User: The target is the bacterial transcriptional regulatory protein CusR: MRILVIEDEPDLARHIAAALTRQGHTTAVRKDGLEGLNAALDTRPDLIVLDVNLPSLDGFSVLSRLRRQHVDSRVIILTARGDVESRVKGLTSGADDYLAKPFSMDELVARVQVLGRRGGTLNETDILEAGDLVMDVPHRKLTRHGEKIELSPREFEVLQIFMREPGRTFTRDEICERIWQREHQYDTRTVEIFIMRLRKKLEVDGRPALIQTVRGVGYQLIKPE

The starting design is a 63-residue minibinder: SNYYADMSLEMVRDLGQFVIARSRDKAAAQRELDNLLRRWEAGEDREEIMDDFFDYIEYHLFN

In silico complex, binder last:
Amino acid sequence: MRILVIEDEPDLARHIAAALTRQGHTTAVRKDGLEGLNAALDTRPDLIVLDVNLPSLDGFSVLSRLRRQHVDSRVIILTARGDVESRVKGLTSGADDYLAKPFSMDELVARVQVLGRRGGTLNETDILEAGDLVMDVPHRKLTRHGEKIELSPREFEVLQIFMREPGRTFTRDEICERIWQREHQYDTRTVEIFIMRLRKKLEVDGRPALIQTVRGVGYQLIKPE
Amino acid sequence: SNYYADMSLEMVRDLGQFVIARSRDKAAAQRELDNLLRRWEAGEDREEIMDDFFDYIEYHLFN
Repeated sequence: MRILVIEDEPDLARHIAAALTRQGHTTAVRKDGLEGLNAALDTRPDLIVLDVNLPSLDGFSVLSRLRRQHVDSRVIILTARGDVESRVKGLTSGADDYLAKPFSMDELVARVQVLGRRGGTLNETDILEAGDLVMDVPHRKLTRHGEKIELSPREFEVLQIFMREPGRTFTRDEICERIWQREHQYDTRTVEIFIMRLRKKLEVDGRPALIQTVRGVGYQLIKPE
Repeated sequence: SNYYADMSLEMVRDLGQFVIARSRDKAAAQRELDNLLRRWEAGEDREEIMDDFFDYIEYHLFN
């Protein structure tokens, strides 16, 4: 991820940046709130590590201005020990997490990883991969072994359900509920037809369809090796 | 390849009626289903009929 660290204490900023760089993130550091705000507006990082106590502009004011300008970067606020008011302000200011000082770098790294898994990175949430299947969600494109496969809107939605959780078995009812958004008057036999159509379309160049029937339960996308 | 081997004429008829009930244009949906069933009973290519039945479901149920 691209991570901006906004922290005025130079030793702490270096330790945070080093820990996150060791995890494979790209880091930048700013030492005051106004410089941090401008950097976040200019670069739109995936995640911001934001100290509350900053020169020029405090961390809550930085976050508030970022959200008003529709910057949706994930934000971890660093708070003083025992500062209940800062935690309440963090929750009402649109922070994603907070971490009280003193903290270990392992704690910070773990929280960054959790936020990254929950869709903090556009590349991970925008591109789904399962074996030789590659799905570009925003552009609604699917390839198998580099070859384009044309899907209908509902075929795409059904396949996306499987590709978000490869190897998980989904019941027919679960698939219907996700497609019809809890419509009570659905017929689960429609799922069978979508699965049959997907199997036909995914079978290219003699490659078998990856969707398996789990008899009496539902369907799964075979987890690739 | 026999992708639609488990589909029966009775299933197409019953599911087709479910789709008609939810269609924005029930008269068109009924005509389309009647044509699909006629093609099936006439022995036309079942895979083509089932592909057209899929398009019928998607259009009338989700649009």

Where does it sit on the target?

Reply: All structures and outcomes here are computed predictions, with no assay behind them. Binder helix 3 lies across the target's hydrophobic I179, W180, I193 and F194, bordered by positively charged R154, R197 and K200. Helix 1 meets the target from Q185 to T190, and the binder's N-terminal loop reaches target M196.

User: What does L61Q do?

Reply: It is predicted to weaken binding. Binder L61, in helix 3, rests against target W180, and with glutamine there is no reliable placement of the binder. A polar amide probably covers the indole ring less well than leucine.

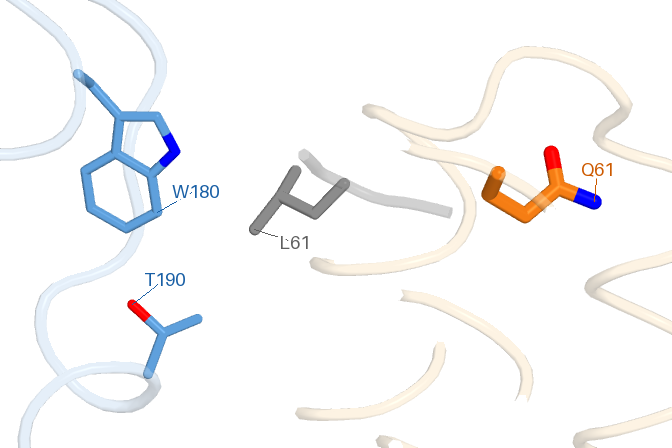
L61Q laid onto the earlier pose near target W180 and T190, with the old side chain gray, the new one orange and target residues blue. Dashes in these pictures mark polar contacts in a single prediction; some don't hold up in repeat predictions, and the text doesn't count them.

User: And F53R, in the same helix?

Reply: Predicted affinity is lower. Binder F53 touches target I193, while the arginine variant has no dependable pose. A charge likely suits this hydrophobic spot poorly.

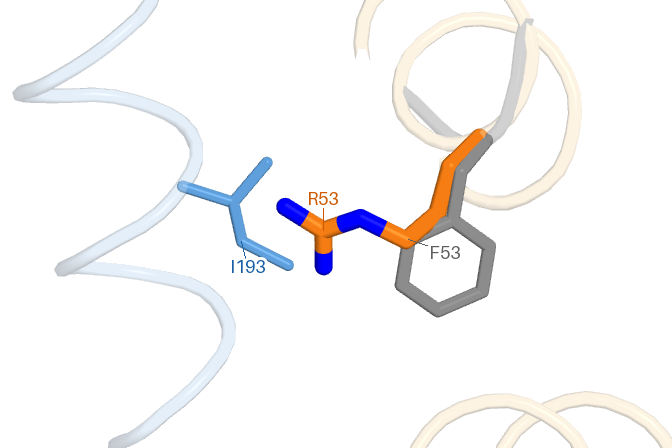
F53R overlaid on the earlier pose, beside target I193.

User: What about F18M, F54H, E58Y and F62I together?

Reply: The modelled interaction gets weaker. Binder F18 lies along target Q185 to D187, F54 and F62 share target F194, and E58 hydrogen bonds to target S152 and the R154 backbone. The variant's contacts are uncertain, and no single substitution can be blamed.

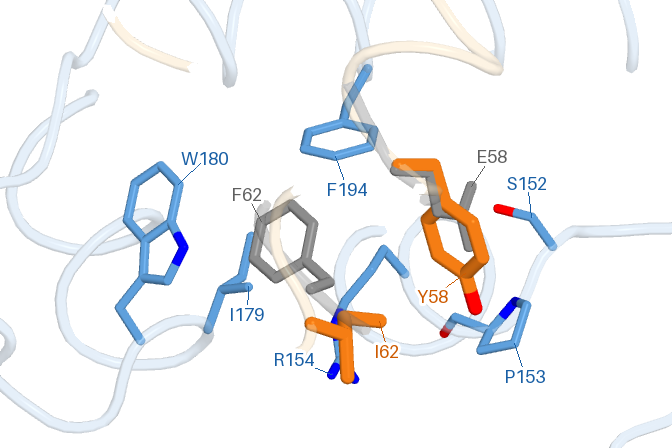
F62I and E58Y on the earlier pose, with target S152, R154, W180 and F194.

User: How does M11D fare?

Reply: It is predicted to destabilize the complex. In helix 1, binder M11 leans on target R189. Aspartate might seem a natural partner for arginine, but no convincing pose emerges. Methionine's long nonpolar chain may matter more than an opposite charge.

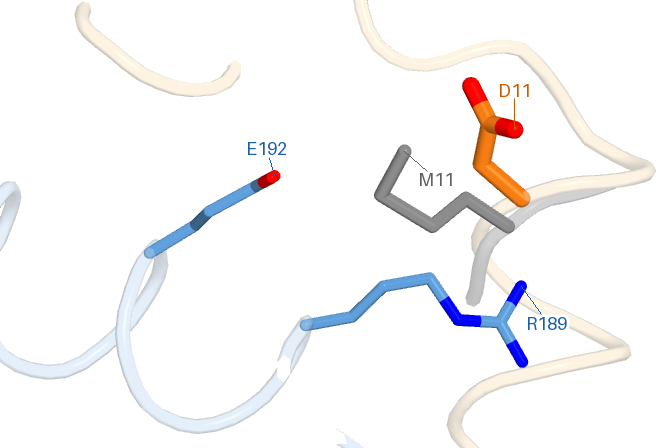
M11D superimposed on the earlier pose, near target R189 and E192.

User: Suppose Y4M, F53V, I57F and F62E are combined?

Reply: Predicted affinity drops. Binder Y4 touches target M196, F53 and I57 meet target I193, and F62 sits against target I179, W180 and F194. The variant cannot be placed with confidence. A carboxylate among those hydrophobic groups is one plausible cost, though it is not isolated.

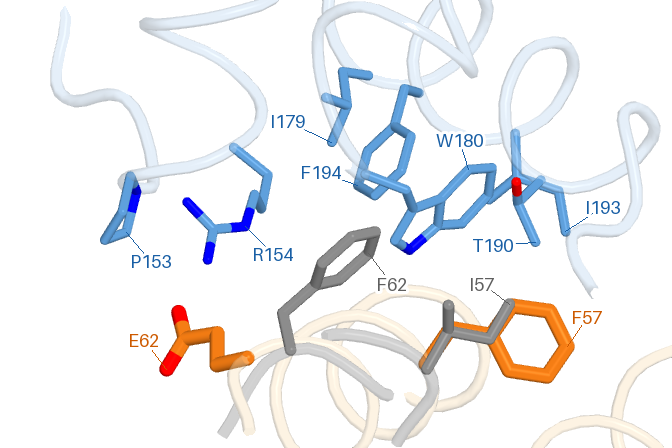
F62E and I57F on the earlier pose, with target I179, W180, I193 and F194.

User: What happens with R22N?

Reply: The modelled interaction gets stronger, so R22N enters the working design. Binder R22, in helix 1, hydrogen bonds to target Q185, whereas asparagine only grazes Q185 and W180. Binder F18 gains contact with W180, and F53 loses target I193. The shorter side chain may let the helix settle differently, but its own contacts do not explain the gain.

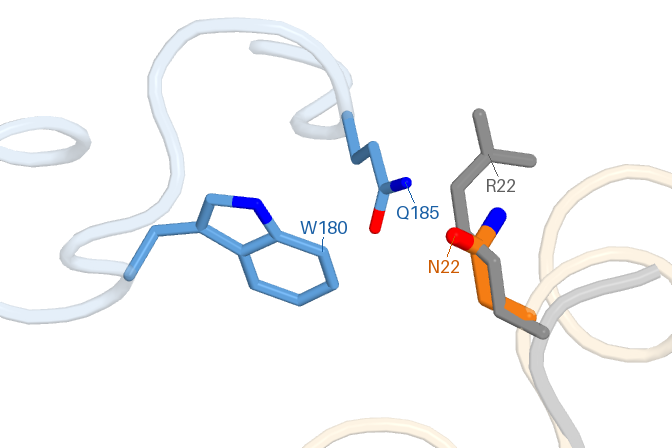
R22N beside target W180 and Q185.

User: And F62W?

Reply: Predicted affinity is far lower. Near the end of helix 3, binder F62 fits among target R154, W180 and F194. Tryptophan leaves the pose unresolved, suggesting that its larger ring does not fit there.

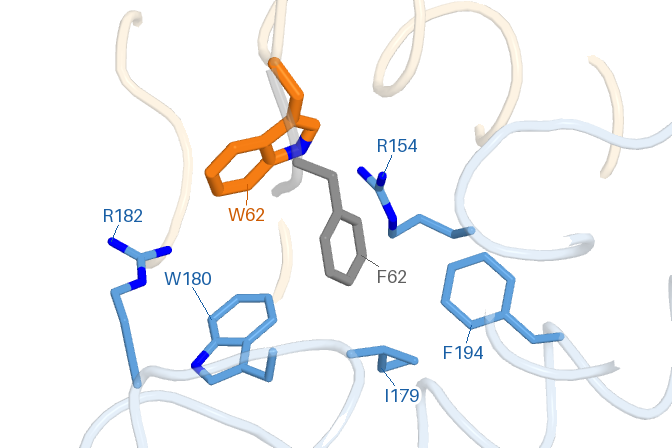
F62W laid onto the earlier pose, among target R154, I179, W180 and F194.

User: What of Q17E, N22L, K26P and F54I?

Reply: Together they are predicted to weaken binding greatly. Binder Q17 and K26 have no lasting target contact, N22 brushes target W180 and Q185, and F54 presses on target E155, I193, F194 and R197. Without a trustworthy new pose the cause stays open, though proline could disturb helix 2.

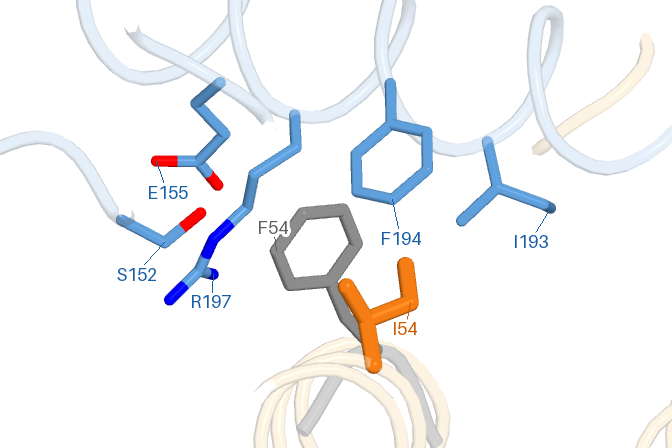
F54I on the earlier pose, near target E155, I193, F194 and R197.

User: What does F54A do alone?

Reply: The modelled interaction gets much stronger, and the working design takes F54A. Alanine retains only the contact with target R197, but binder F53 regains target I193, and binder I57 reaches target T190 and F194. The bulky ring may have been holding its neighbours in helix 3 off the surface.

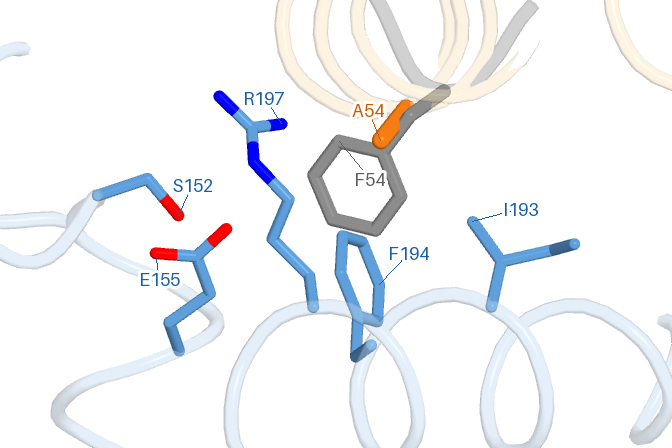
F54A with target E155, I193, F194 and R197.

User: How about D14E, N22E, D51E and F62S?

Reply: This variant is predicted to destabilize the complex severely. In the working design, binder D14 skims target R189, N22 hydrogen bonds to target H184, D51 forms salt bridges with target R197 and K200, and F62 covers the hydrophobic patch. No reliable arrangement replaces these. Losing the F62 ring is a likely contributor, but the effects cannot be separated.

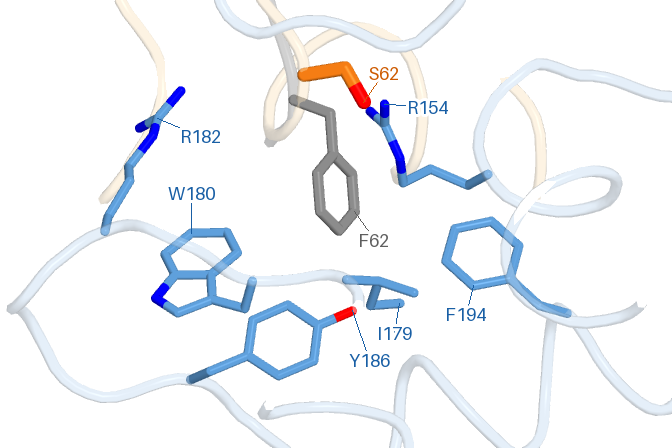
F62S overlaid on the earlier pose, with target R154, I179, W180 and F194.

User: And D6P, in the N-terminal loop?

Reply: Predicted affinity is essentially unchanged, so D6 stays. The aspartate has no persistent target contact, while proline touches target M196. An added contact need not bring a net benefit.

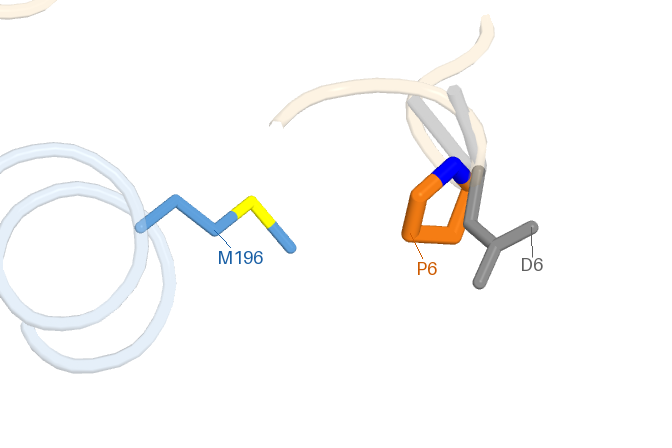
D6P next to target M196.

User: What does L15H do?

Reply: The modelled interaction holds about level, and L15 stays. Both side chains reach from helix 1 to target D187, R189 and T190. Histidine adds a hydrogen bond to T190, but binder M11 loses R189 and binder I57 loses T190, so the changes may cancel.

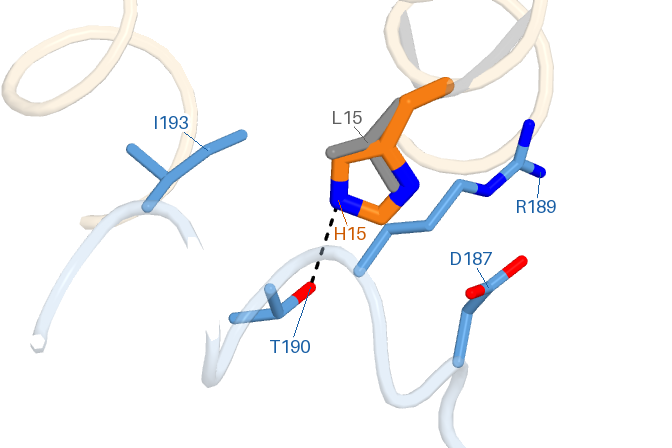
L15H among target D187, R189, T190 and I193.

User: What about E58F?

Reply: It is predicted to weaken binding sharply. Binder E58, in helix 3, hydrogen bonds to target S152 and the R154 backbone, and pairs with R154's charge. Phenylalanine can do none of this, which probably explains why the variant finds no well-defined pose.

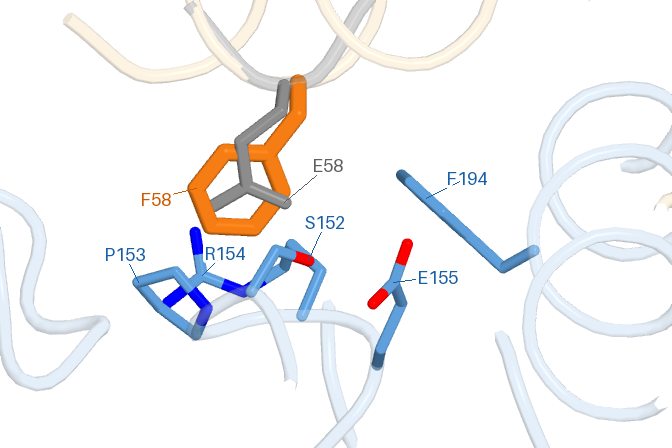
E58F on the earlier pose, near target S152, P153 and R154.

User: And M7V, I20V, D34N and Y56W together?

Reply: They are predicted to stabilize the complex, and all four join the working design. In the binder's loop, M7 touches target I193 and M196, while valine keeps only M196. The other three positions make no regular target contact before or after. Binder M11 gains target I193 and E58 gains target F194, while I57 loses F194 and E58 loses its salt bridge to target R154. The credit belongs to the set as a whole.

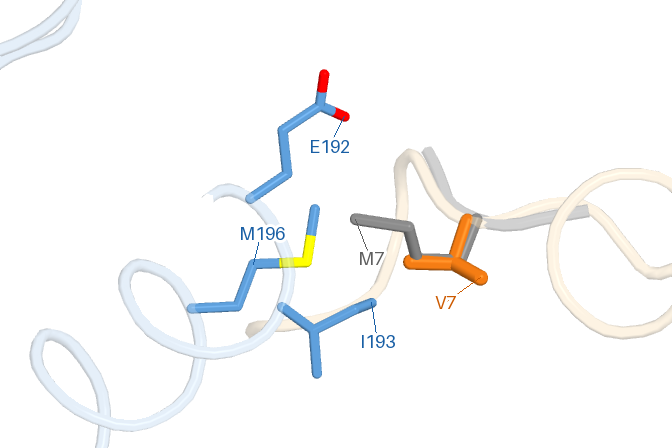
M7V with target E192, I193 and M196.

User: How does L15E compare?

Reply: Predicted affinity is lower. Glutamate hydrogen bonds to target T188 and the R189 backbone, but gives up leucine's packing against D187 and T190. Binder F18 also loses target W180, and N22 loses its hydrogen bonds to target R182 and H184. The new bonds apparently do not repay these losses along helix 1.

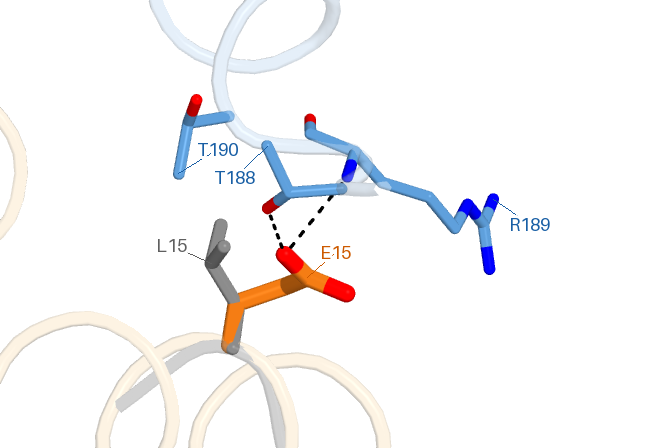
L15E near target T188, R189 and T190, with the old binder laid onto the new pose.

User: And the opposite charge, L15R?

Reply: The modelled interaction gets much weaker. Arginine bonds to the target's R189 backbone and forms a salt bridge with E192, while binder D14 pairs with R189. However, position 15 loses target D187 and T190, and binder M11 loses target R189 and I193. With histidine tolerated and both charges unfavorable, this spot seems to prefer neutral packing.

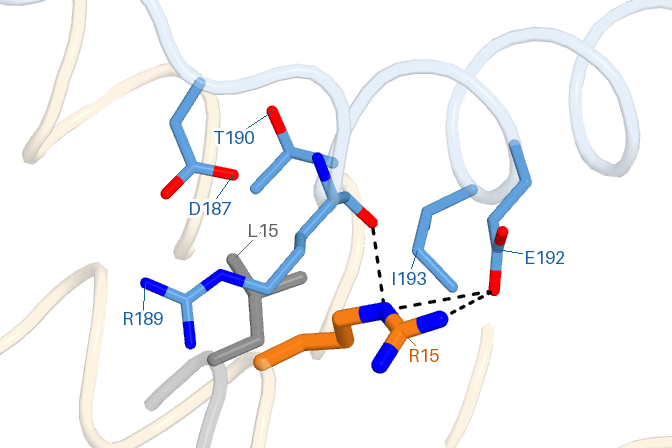
L15R with target D187, R189, T190 and E192.

User: What about Y3Q, D14A, E47D and L61A?

Reply: The combination is predicted to weaken binding. Binder Q3 keeps tyrosine's hydrogen bond to target E203, and position 14 still only skims target R189. The shorter D47 loses the salt bridge to target K200, and A61 scarcely reaches target W180. Either loss could matter, though neither is isolated.

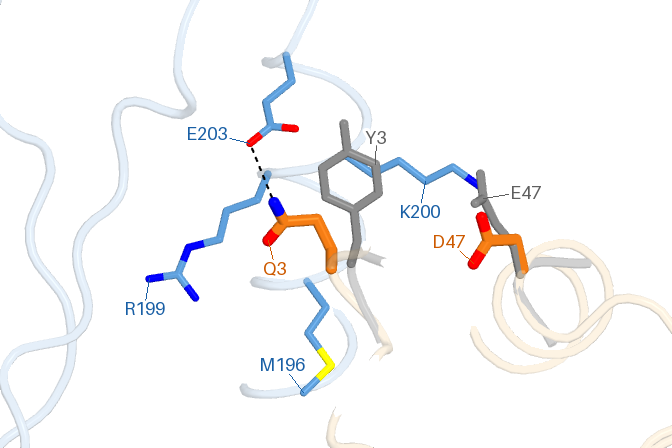
Y3Q and E47D near target M196, R199, K200 and E203.

User: What does D55A do?

Reply: Predicted affinity stays about the same, so D55 remains. This helix 3 aspartate forms a salt bridge with target R197, whereas alanine lightly touches target V88 and L91. Binder R24 and D25 gain salt bridges to target E107 and R81. These partners lie outside the usual site, so the modelled arrangement may differ, which makes the original bridge's value hard to judge.

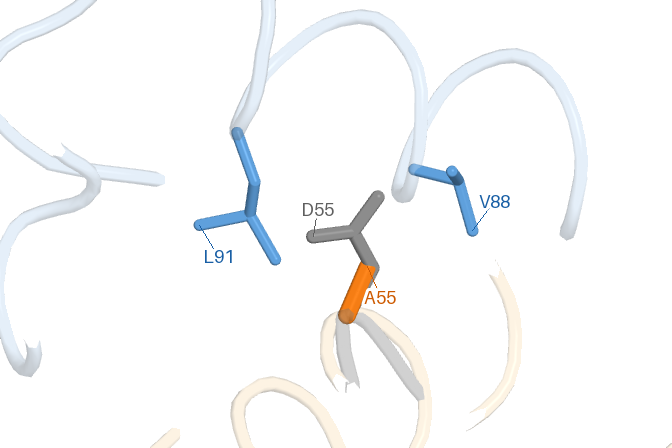
D55A near target V88 and L91, with the old binder laid onto the new pose.

User: Which design ranks highest overall?

Reply: The one carrying M7V, I20V, R22N, D34N, F54A and Y56W. Its predicted affinity is far higher than the starting design's, and its interface is modelled with confidence: SNYYADVSLEMVRDLGQFVVANSRDKAAAQRELNNLLRRWEAGEDREEIMDDFADWIEYHLFN

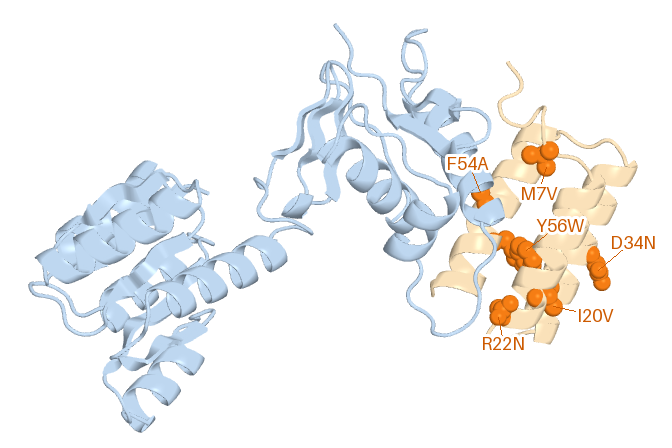
The whole final complex, with the target pale blue, the binder pale orange and side chains that differ from the start as orange spheres.

User: So what does this target want from a binder?

Reply: The predictions favor a helix 3 that fits closely over the target's hydrophobic patch. Binder F53 and I57 cover target I193, L61 and F62 cover target W180, and a small alanine at 54 appears to make room. Acidic side chains line the edge, with binder E58 at target S152 and R154, and binder E47, D51 and D55 facing target R197 and K200.

In helix 1, they favor methionine at 11, a neutral side chain at 15 and asparagine over arginine at 22, with F18 resting on target W180 and Y186. The binder's Y3, Y4 and V7 cover the target from M196 to E203.

They disfavor charge at binder position 15, aspartate at 11, arginine at 53, phenylalanine at 54 or 58, glutamine at 61 and tryptophan at 62. New hydrogen bonds and salt bridges bring no predicted benefit at position 15 when existing packing is lost with them.